# Shaping an antibody Fv against a Rhizophagus HMG box protein

An arginine stands where a short, polar loop runs into a helix, at one side of a site that also includes hydrophobic helix faces and further charged residues. The site belongs to an HMG box domain-containing protein from Rhizophagus, and the sequence used here may be just one domain of it. The binder is an antibody Fv. All structures and effects described come from a predictive model, so real binding may differ.

Target sequence: MNININDINDDVDALNQEIANGPPLFPAPNIIPELITAQFTRRKCSRGKRRINGYGLFKLFIISQTSANSRVAINKVAGDLWNSATPDNKQEYINLCSQIN

Starting Fv: VH: EVQLQQSGPELVRPGASMKISCKASGYSFTFYQDNWVKQSHGKNLEWIGLINPLFNRTSYNQKFKGKATLTVDKSSSTAYMELLSLTSEDSAVYYCARIEFDFDGYRIFDYWGQGTTLTVSS VL: QAVVTQESALTTSPGETVTLTCRSSTGAVTTGQNANWVQEKPDHLFTGLIGGTSIRNPGVPARFSGSLIGDKAALTITGAQTEDEAIYFCALGISTRTVFGGGTKLTVL

The two are predicted to dock like this:
Amino acid sequence: MNININDINDDVDALNQEIANGPPLFPAPNIIPELITAQFTRRKCSRGKRRINGYGLFKLFIISQTSANSRVAINKVAGDLWNSATPDNKQEYINLCSQIN
Amino acid sequence: EVQLQQSGPELVRPGASMKISCKASGYSFTFYQDNWVKQSHGKNLEWIGLINPLFNRTSYNQKFKGKATLTVDKSSSTAYMELLSLTSEDSAVYYCARIEFDFDGYRIFDYWGQGTTLTVSS
Amino acid sequence: QAVVTQESALTTSPGETVTLTCRSSTGAVTTGQNANWVQEKPDHLFTGLIGGTSIRNPGVPARFSGSLIGDKAALTITGAQTEDEAIYFCALGISTRTVFGGGTKLTVL
Repeated sequence: MNININDINDDVDALNQEIANGPPLFPAPNIIPELITAQFTRRKCSRGKRRINGYGLFKLFIISQTSANSRVAINKVAGDLWNSATPDNKQEYINLCSQIN
Repeated sequence: EVQLQQSGPELVRPGASMKISCKASGYSFTFYQDNWVKQSHGKNLEWIGLINPLFNRTSYNQKFKGKATLTVDKSSSTAYMELLSLTSEDSAVYYCARIEFDFDGYRIFDYWGQGTTLTVSS
Repeated sequence: QAVVTQESALTTSPGETVTLTCRSSTGAVTTGQNANWVQEKPDHLFTGLIGGTSIRNPGVPARFSGSLIGDKAALTITGAQTEDEAIYFCALGISTRTVFGGGTKLTVL
């Protein structure tokens, strides 16, 4: 694997900048269920119904509001932000999953 | 039916600017990212950038910063790309394309506009 | 300045199976690069076929499939048809950017 570590760090910095310039990730925006439902209607028909957890929903929101198209940077940034979030902030995303699932 | 309808072909002089439109129909425009792609010499594709209409946020390929400006008009479900300071190097076919997300969050190019041919006379 | 490389041309016949590949200069293509395959037919008719490495878009014929083979993304057409004659582009997510390959001209004779 010839992944350049400096390129990964630059990608993380760029993604963090996009997130900082966007809407707050916490508290969880109420638009999330509408956003995800709009985008996934076709996929439900073609893939069957899927359950999503709070972290999964959090990561989808980050992906939907940013330009990142590589999972390495997304997984790093989303994971770090989720792991540093308070239990109450995480619970907001968990509660929103019931509206989607 | 999802459709992306682009504006017609353009012939422009060097140094001018021009704006390409991409009118979307058949889906909830604000919830999907709109991408722009340049096709040079009928073959080579280059990603120009994208715009997220929900938050009016743009991201550009560094090569096209200062050349392209992406905007949207949510009320008309239309995305725009303005190209500045045109030269013969900008002669190409330009496409808008929709990004859909699968349930795992992968970005998927699904629907493309018909292309807009730009000819910059030298 | 990642480079995405595809075969420039391939020839096949109706009913045959053909595989197109997509390689990245930055390393092995994994699911993390979110390979997309796009078909261009005459008169600039672009259709998204596959994204997320292997996920077929609605309405795309089942003969098209996506996978990873070794260090590359692959598009396989099982039972090629004459209407599959087209140019096929892969696109890889590298960083916050989408990088297109040079395209493969598929001829079906």

Residues are numbered sequentially along each chain, not by an antibody numbering scheme. Binder residues are labelled heavy or light. Each candidate is built on the best design so far, called the reference, and is compared with it.

At the outset, heavy CDR-H1 lies against the target helix bearing Leu35 and Gln39, while CDR-H2 covers the region around target Gln65. CDR-H3 reaches target Arg42, Arg43 and the loop-side arginine, Arg71. The light chain meets the polar loop at target Asn69 and Ser70.

## 1. Heavy G105F

Heavy G105F, in CDR-H3, is predicted to be neutral. The glycine only skims the target, whereas the phenylalanine rests against target Gly56, Lys59, Leu60 and Ile63. This partly hydrophobic surface can accommodate a ring, but heavy Phe31 loses contact with target Ile31 and heavy Arg107 with target Ala68, which may offset the gain. The starting design remains the reference.

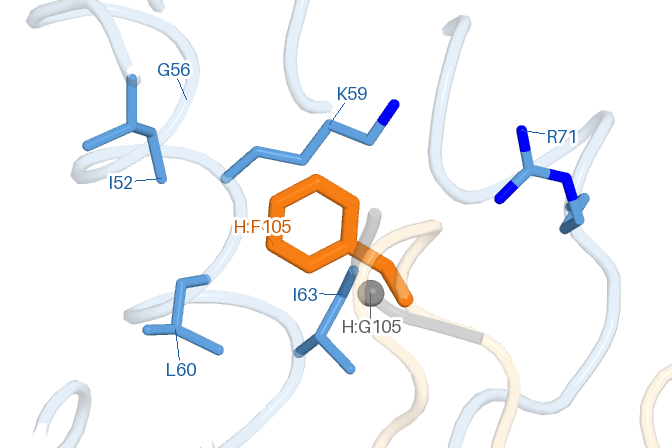
Heavy G105F near target Gly56, Lys59, Leu60 and Ile63, with the old side chain in gray, the new one in orange and target residues in blue. In every panel, a dashed line is a polar contact in that particular model; the text follows the consensus of the predictions, so the two can differ.

## 2. Heavy Y32S and F101N

Together, heavy Y32S and F101N are expected to reduce affinity. In CDR-H1, heavy Tyr32 hydrogen-bonds to the backbone of target Ala38 and leans on target Gln39; the short serine makes no lasting contact. In CDR-H3, heavy Phe101 spans target Gln39, Ile63 and Ser64, of which asparagine retains only Ile63. Removing both rings probably leaves target Gln39 poorly covered, although their separate contributions are unknown. Neither change is kept.

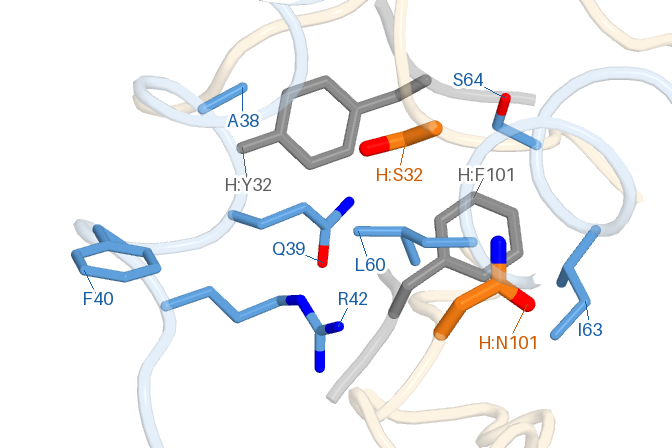
Heavy Y32S and F101N beside target Ala38, Gln39, Ile63 and Ser64.

## 3. Heavy S59Y and light G93K

With heavy S59Y and light G93K, predicted binding is weaker. The CDR-H2 tyrosine trades the serine's hydrogen bond to target Ser67 for one to the backbone of target Gln65, and packs against target Glu18, Thr66 and Ser67. The CDR-L3 lysine reaches target Asn69, which glycine hardly touches.

Meanwhile, light Gly32, Ser95 and Thr98 lose hydrogen bonds to target Arg71, Asp11 and Asn69, respectively. The added bulk may disturb the light chain's fit around the polar loop. The reference stands.

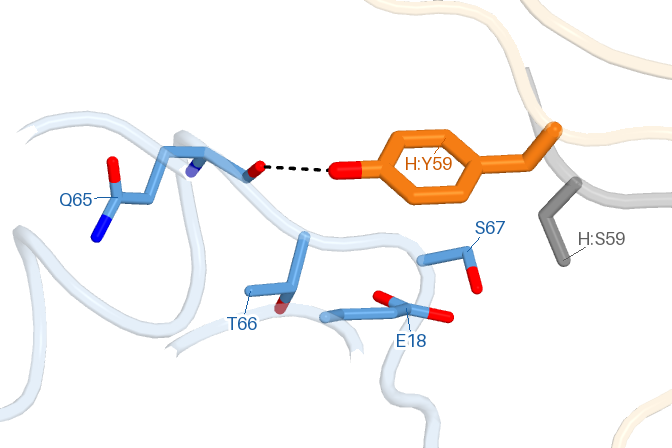
Heavy S59Y with target Glu18, Gln65, Thr66 and Ser67.

## 4. Heavy Q33D, E100S and I108A

Heavy Q33D, E100S and I108A leave predicted affinity about the same. Heavy Gln33, in CDR-H1, hydrogen-bonds to the backbone of target Ser64 and Thr66, and the shorter aspartate cannot reproduce this. In CDR-H3, heavy Ser100 replaces the glutamate's salt bridges to target Arg42 and Arg43 with a hydrogen bond to Arg42. Heavy Ala108 gives up a marginal contact with target Arg43.

The lost polar interactions thus seem dispensable here, perhaps helped by a new hydrogen bond from heavy Arg107 to target Asn69. The changes are not adopted.

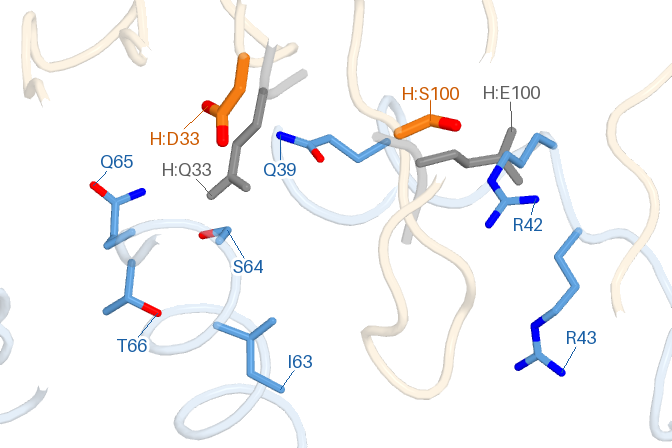
Heavy Q33D and E100S with target Arg42, Arg43, Ser64 and Thr66.

## 5. Heavy F103M and light S95M

The pairing of heavy F103M with light S95M is predicted to be neutral. In CDR-H3, the phenylalanine lies against target Phe40 and Arg50, while the flexible methionine settles on target Arg43. In CDR-L3, light Ser95 hydrogen-bonds to target Asp11 and, through its backbone, to target Asn69 and Ser70. Methionine instead packs against target Asp7 and Asp11. New packing may compensate for the lost contacts, and the reference is unchanged.

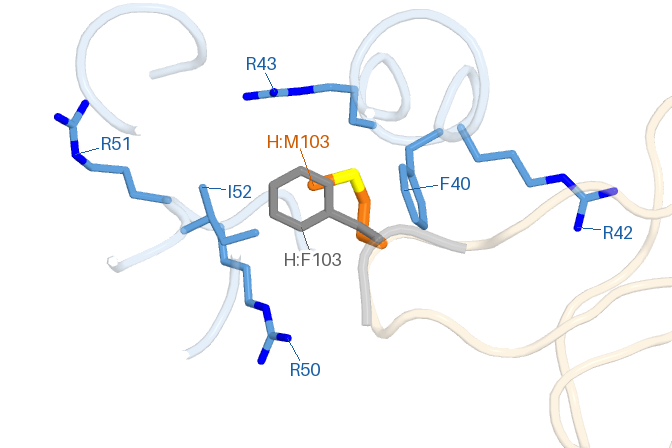
Heavy F103M among target Phe40, Arg43 and Arg50.

## 6. Heavy Y106F and light I55A

Little change in affinity is expected from heavy Y106F and light I55A. Either ring at this CDR-H3 position packs against target Arg71, suggesting that the flat aromatic face matters more than the hydroxyl. Light residue 55, in CDR-L2, only brushes target Arg43 as either isoleucine or alanine. Neither change is carried forward.

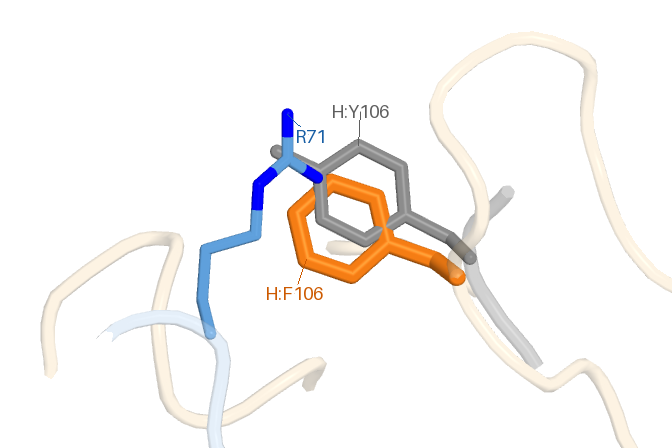
Heavy Y106F next to target Arg71.

## 7. Heavy L50G and Y106R, light N34L

Combining heavy L50G and Y106R with light N34L is predicted to be deleterious. Glycine removes a CDR-H2 contact with target Ser67. Heavy Arg106 puts a positive charge beside target Arg71, where a ring had packed. In CDR-L1, light Leu34 touches target Asn69 but cannot form the asparagine's hydrogen bond. Charge repulsion is a plausible cause, but any of the three changes could contribute, and all are discarded.

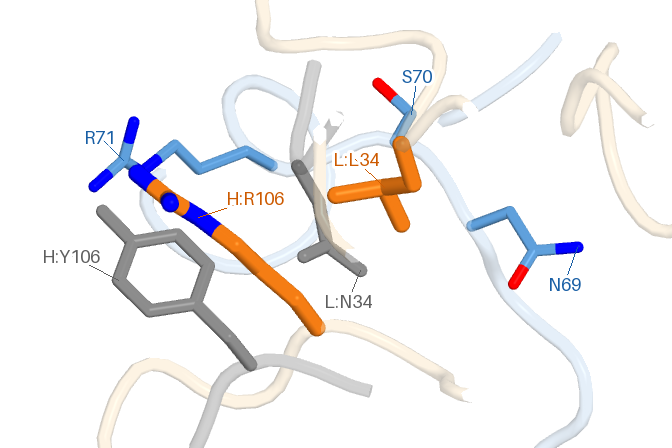
Heavy Y106R and light N34L with target Asn69, Ser70 and Arg71.

## 8. Light N34Y

On its own, light N34Y is expected to enhance affinity. Tyrosine preserves the hydrogen bond to target Asn69 and adds packing against the same residue, a combination that plausibly suits an exposed amide.

The surrounding network also adjusts. Heavy Arg107 and the backbone of light Ser95 gain hydrogen bonds to target Asn69, while light Thr98 loses its own and light Gly32 releases target Arg71. This candidate becomes the reference.

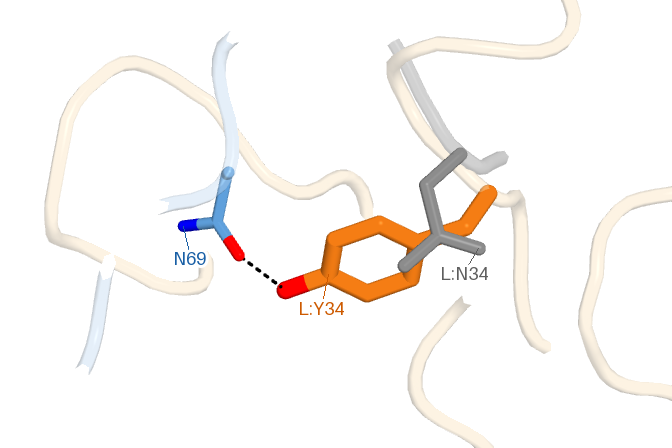
Light N34Y beside target Asn69.

## 9. Heavy E100D and light Y34S

Predicted binding is essentially unchanged with heavy E100D and light Y34S. Heavy Glu100 pairs with target Arg42 in the current reference, and aspartate pairs with both Arg42 and Arg43. Light Ser34, however, has no persistent target contact. The extra salt bridge may balance the loss at target Asn69, or a small polar residue may simply be tolerated there. The reference keeps heavy Glu100 and light Tyr34.

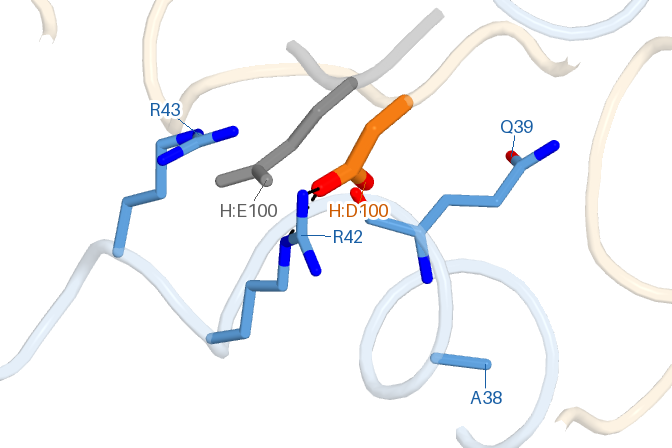
Heavy E100D facing target Arg42 and Arg43.

## 10. Heavy F31N, light Y34L and P58N

Heavy F31N with light Y34L and P58N is expected to reduce affinity sharply. Heavy Phe31, in CDR-H1, lies along target Ile31, Glu34, Leu35 and Ala38. Asparagine retains only the Ala38 packing, and the backbone hydrogen bond moves from target Gln39 to Arg42. Light Leu34 hardly reaches target Asn69, and light residue 58, in CDR-L2, stays peripheral.

The Fv shifts on the target, and heavy Tyr32 loses its contacts with target Ala38 and Gln39. Weakening a hydrophobic anchor and a polar contact at once may explain the size of the effect. None of the changes is kept.

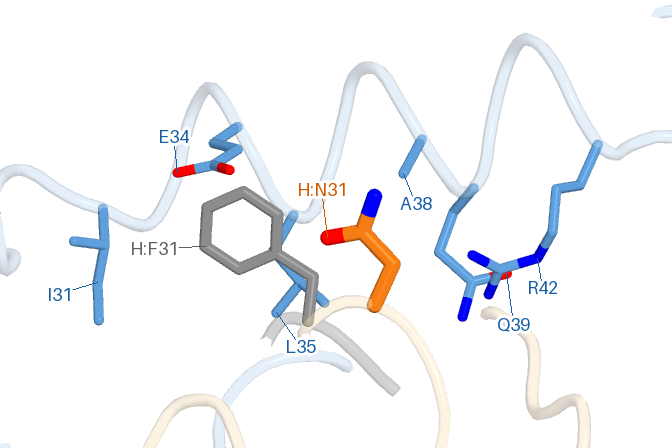
Heavy F31N along target Ile31, Glu34, Leu35, Ala38, Gln39 and Arg42.

## 11. Heavy F55L and R57K, light Y34I

Predicted binding is weaker for heavy F55L and R57K with light Y34I. In CDR-H2, leucine keeps the phenylalanine's contacts with target Phe61 and Gln65 but misses Pro23. Heavy Lys57 hydrogen-bonds to the backbone of target Gln65, whereas the arginine reaches that of Asn21. Light Ile34 packs against target Asn69 and Arg71 without a hydrogen bond.

The binding orientation moves, and CDR-H1 loses contacts. Each change is chemically modest or keeps some packing, and no single cause can be identified. The reference is retained.

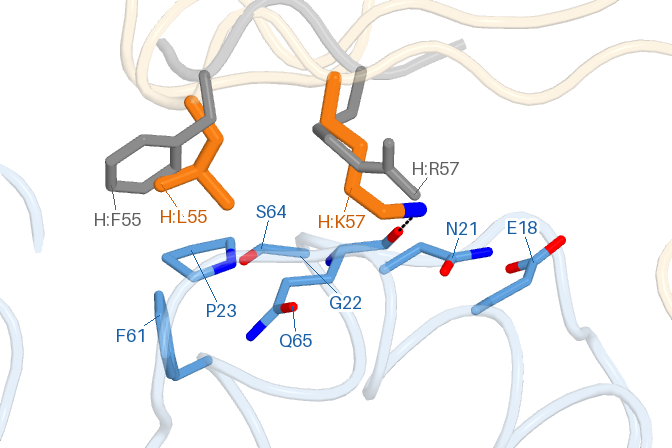
Heavy F55L and R57K near target Asn21, Gly22, Pro23, Phe61 and Gln65.

## 12. Heavy Q33F

Heavy Q33F is predicted to be strongly deleterious. The model no longer places the Fv with confidence, so the new contacts cannot be interpreted. Aspartate was tolerated here in candidate 4 despite losing the glutamine's hydrogen bonds to target Ser64 and Thr66. The likelier problem is therefore a bulky, nonpolar ring close to the target backbone. Heavy Gln33 stays.

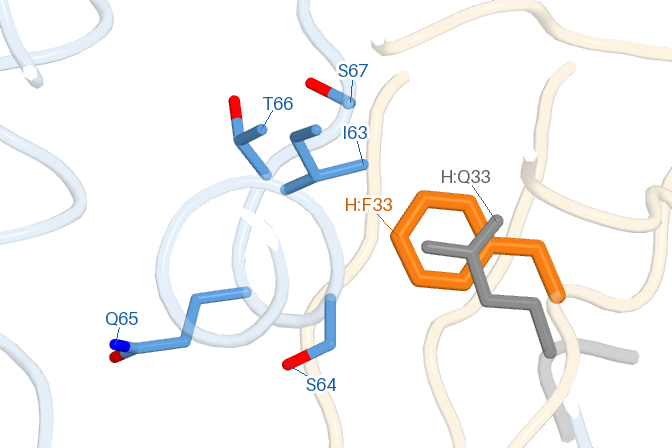
Heavy Q33F beside target Ser64, Gln65 and Thr66.

## 13. Heavy F103P and light G32D

Heavy F103P together with light G32D is predicted to be beneficial. In the reference, heavy Phe103 rests on target Arg43, Arg47 and Arg50. With the Fv now repositioned, proline packs against target Gly56, and its backbone hydrogen-bonds to target Lys59. In CDR-L1, light Asp32 turns a glancing contact into a salt bridge with target Arg71 and packs on target Val72.

Proline may restrain CDR-H3 while the aspartate complements the positive charge, but neither is tested alone. Both enter the new reference.

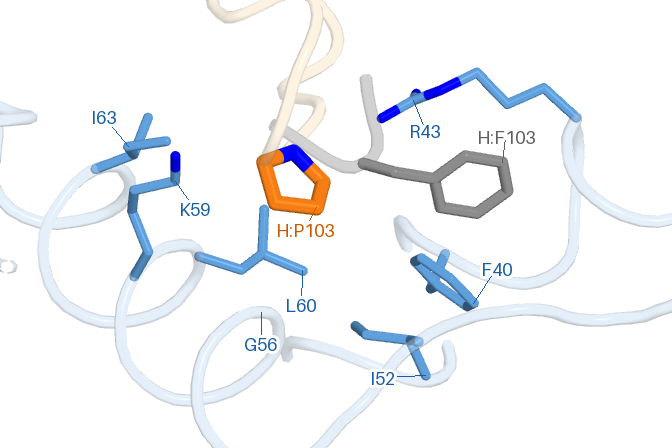
Heavy F103P near target Phe40, Arg43, Gly56 and Lys59, with the old binder laid onto the new pose.

## 14. Light Y34Q, R97T and T98W

With light Y34Q, R97T and T98W, predicted binding is stronger. After the previous shift, light Tyr34 packs on target Arg71; glutamine instead hydrogen-bonds to the backbone of target Asn69. In CDR-L3, neither light Arg97 nor Thr98 has a stable target contact. Light Thr97 now bonds to target Asn69 through its backbone, while light Trp98 only grazes that residue.

The Fv shifts again: heavy Ser59 regains its bond to target Ser67, and heavy Pro103 loses its bond to target Lys59. A closer polar fit to the loop may underlie the gain. All three changes pass into the reference.

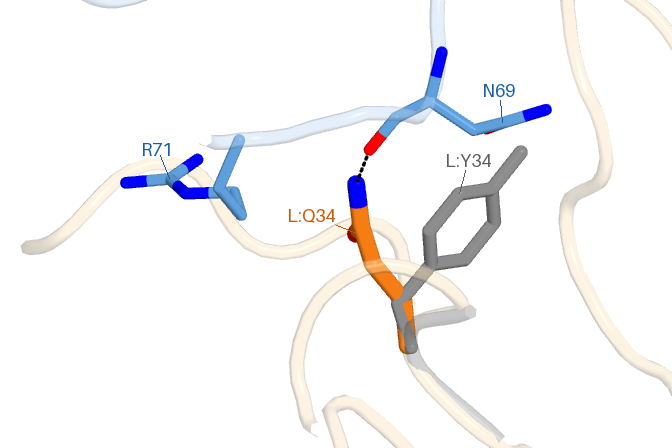
Light Y34Q with target Asn69 and Arg71, with the old binder laid onto the new pose.

## 15. Heavy Y32M, light I55F and S95D

Heavy Y32M with light I55F and S95D is expected to reduce affinity. Heavy Met32 loses the hydrogen bond to target Ala38 and scarcely meets target Gln39. Light Phe55 finds no consistent partner. Light Asp95 keeps the backbone bonds to target Asn69 but replaces a hydrogen bond to target Asp11 with a close approach of like charges. Repulsion and the loss of heavy Tyr32 are both plausible causes. The reference holds.

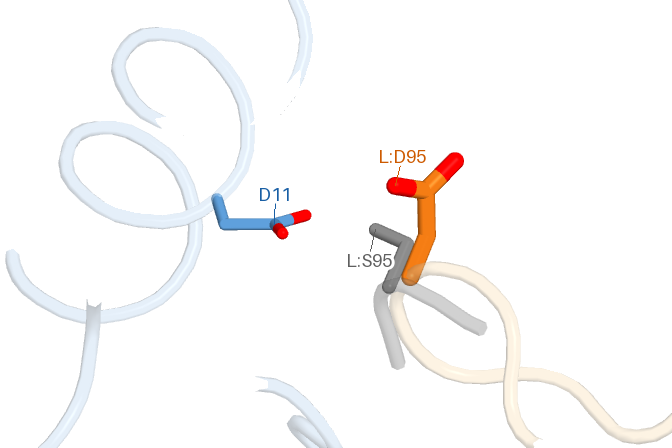
Light S95D next to target Asp11.

## The resulting design

Candidate 14 is the best design overall. It differs from the start by heavy F103P and light G32D, N34Q, R97T and T98W. Its predicted binding is much stronger than that of the starting Fv, although the modelled interface is only moderately confident.

Final Fv: VH: EVQLQQSGPELVRPGASMKISCKASGYSFTFYQDNWVKQSHGKNLEWIGLINPLFNRTSYNQKFKGKATLTVDKSSSTAYMELLSLTSEDSAVYYCARIEFDPDGYRIFDYWGQGTTLTVSS VL: QAVVTQESALTTSPGETVTLTCRSSTGAVTTDQQANWVQEKPDHLFTGLIGGTSIRNPGVPARFSGSLIGDKAALTITGAQTEDEAIYFCALGISTTWVFGGGTKLTVL

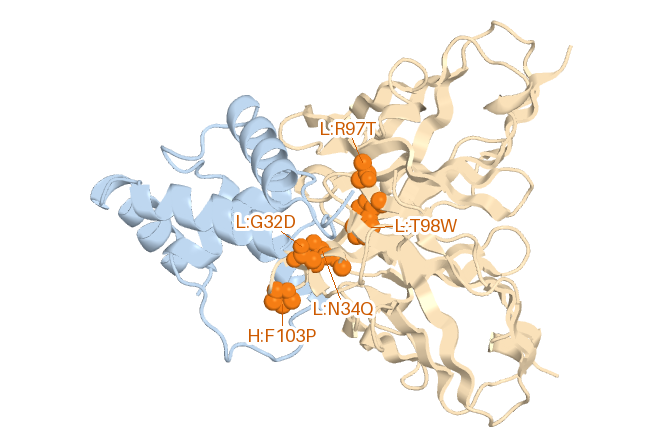
The final complex, with the target in pale blue, the binder in pale orange and side chains that differ from the start as orange spheres.

## What the predictions favor at this site

The predictions favor aromatic side chains on the target's helices. Heavy Phe31 covers target Ile31 to Ala38, heavy Tyr32 and Phe101 meet target Gln39, and heavy Phe55 touches target Pro23 and Phe61. Every candidate replacing one of these has weaker predicted binding, though always with other changes present. Heavy position 103 needs no aromatic ring, and its proline finally packs on target Phe40 and Arg43.

The loop from target Thr66 to Ser70 appears to want hydrogen-bonding partners, supplied by heavy Gln33, Ser59 and Arg107 and by light Gln34, Ser95 and Thr97. At light position 34, the models favor tyrosine or glutamine, depending on the surrounding residues, while leucine and isoleucine occur only in candidates predicted to bind more weakly.

Around target Arg71, the favored arrangement is a ring at heavy position 106 and aspartate at light position 32. That aspartate ends up hydrogen-bonded to target Ser70 and the backbone of Arg71 and Val72, so its value may go beyond charge. An acid at heavy position 100 complements target Arg42 and Arg43 but seems optional.

The clearest feature to avoid is a bulky ring at heavy position 33. More tentatively, the predictions disfavor a positive charge at heavy 106 beside target Arg71, a negative charge at light 95 beside target Asp11, and extra bulk that disrupts the hydrogen bonds around target Asn69.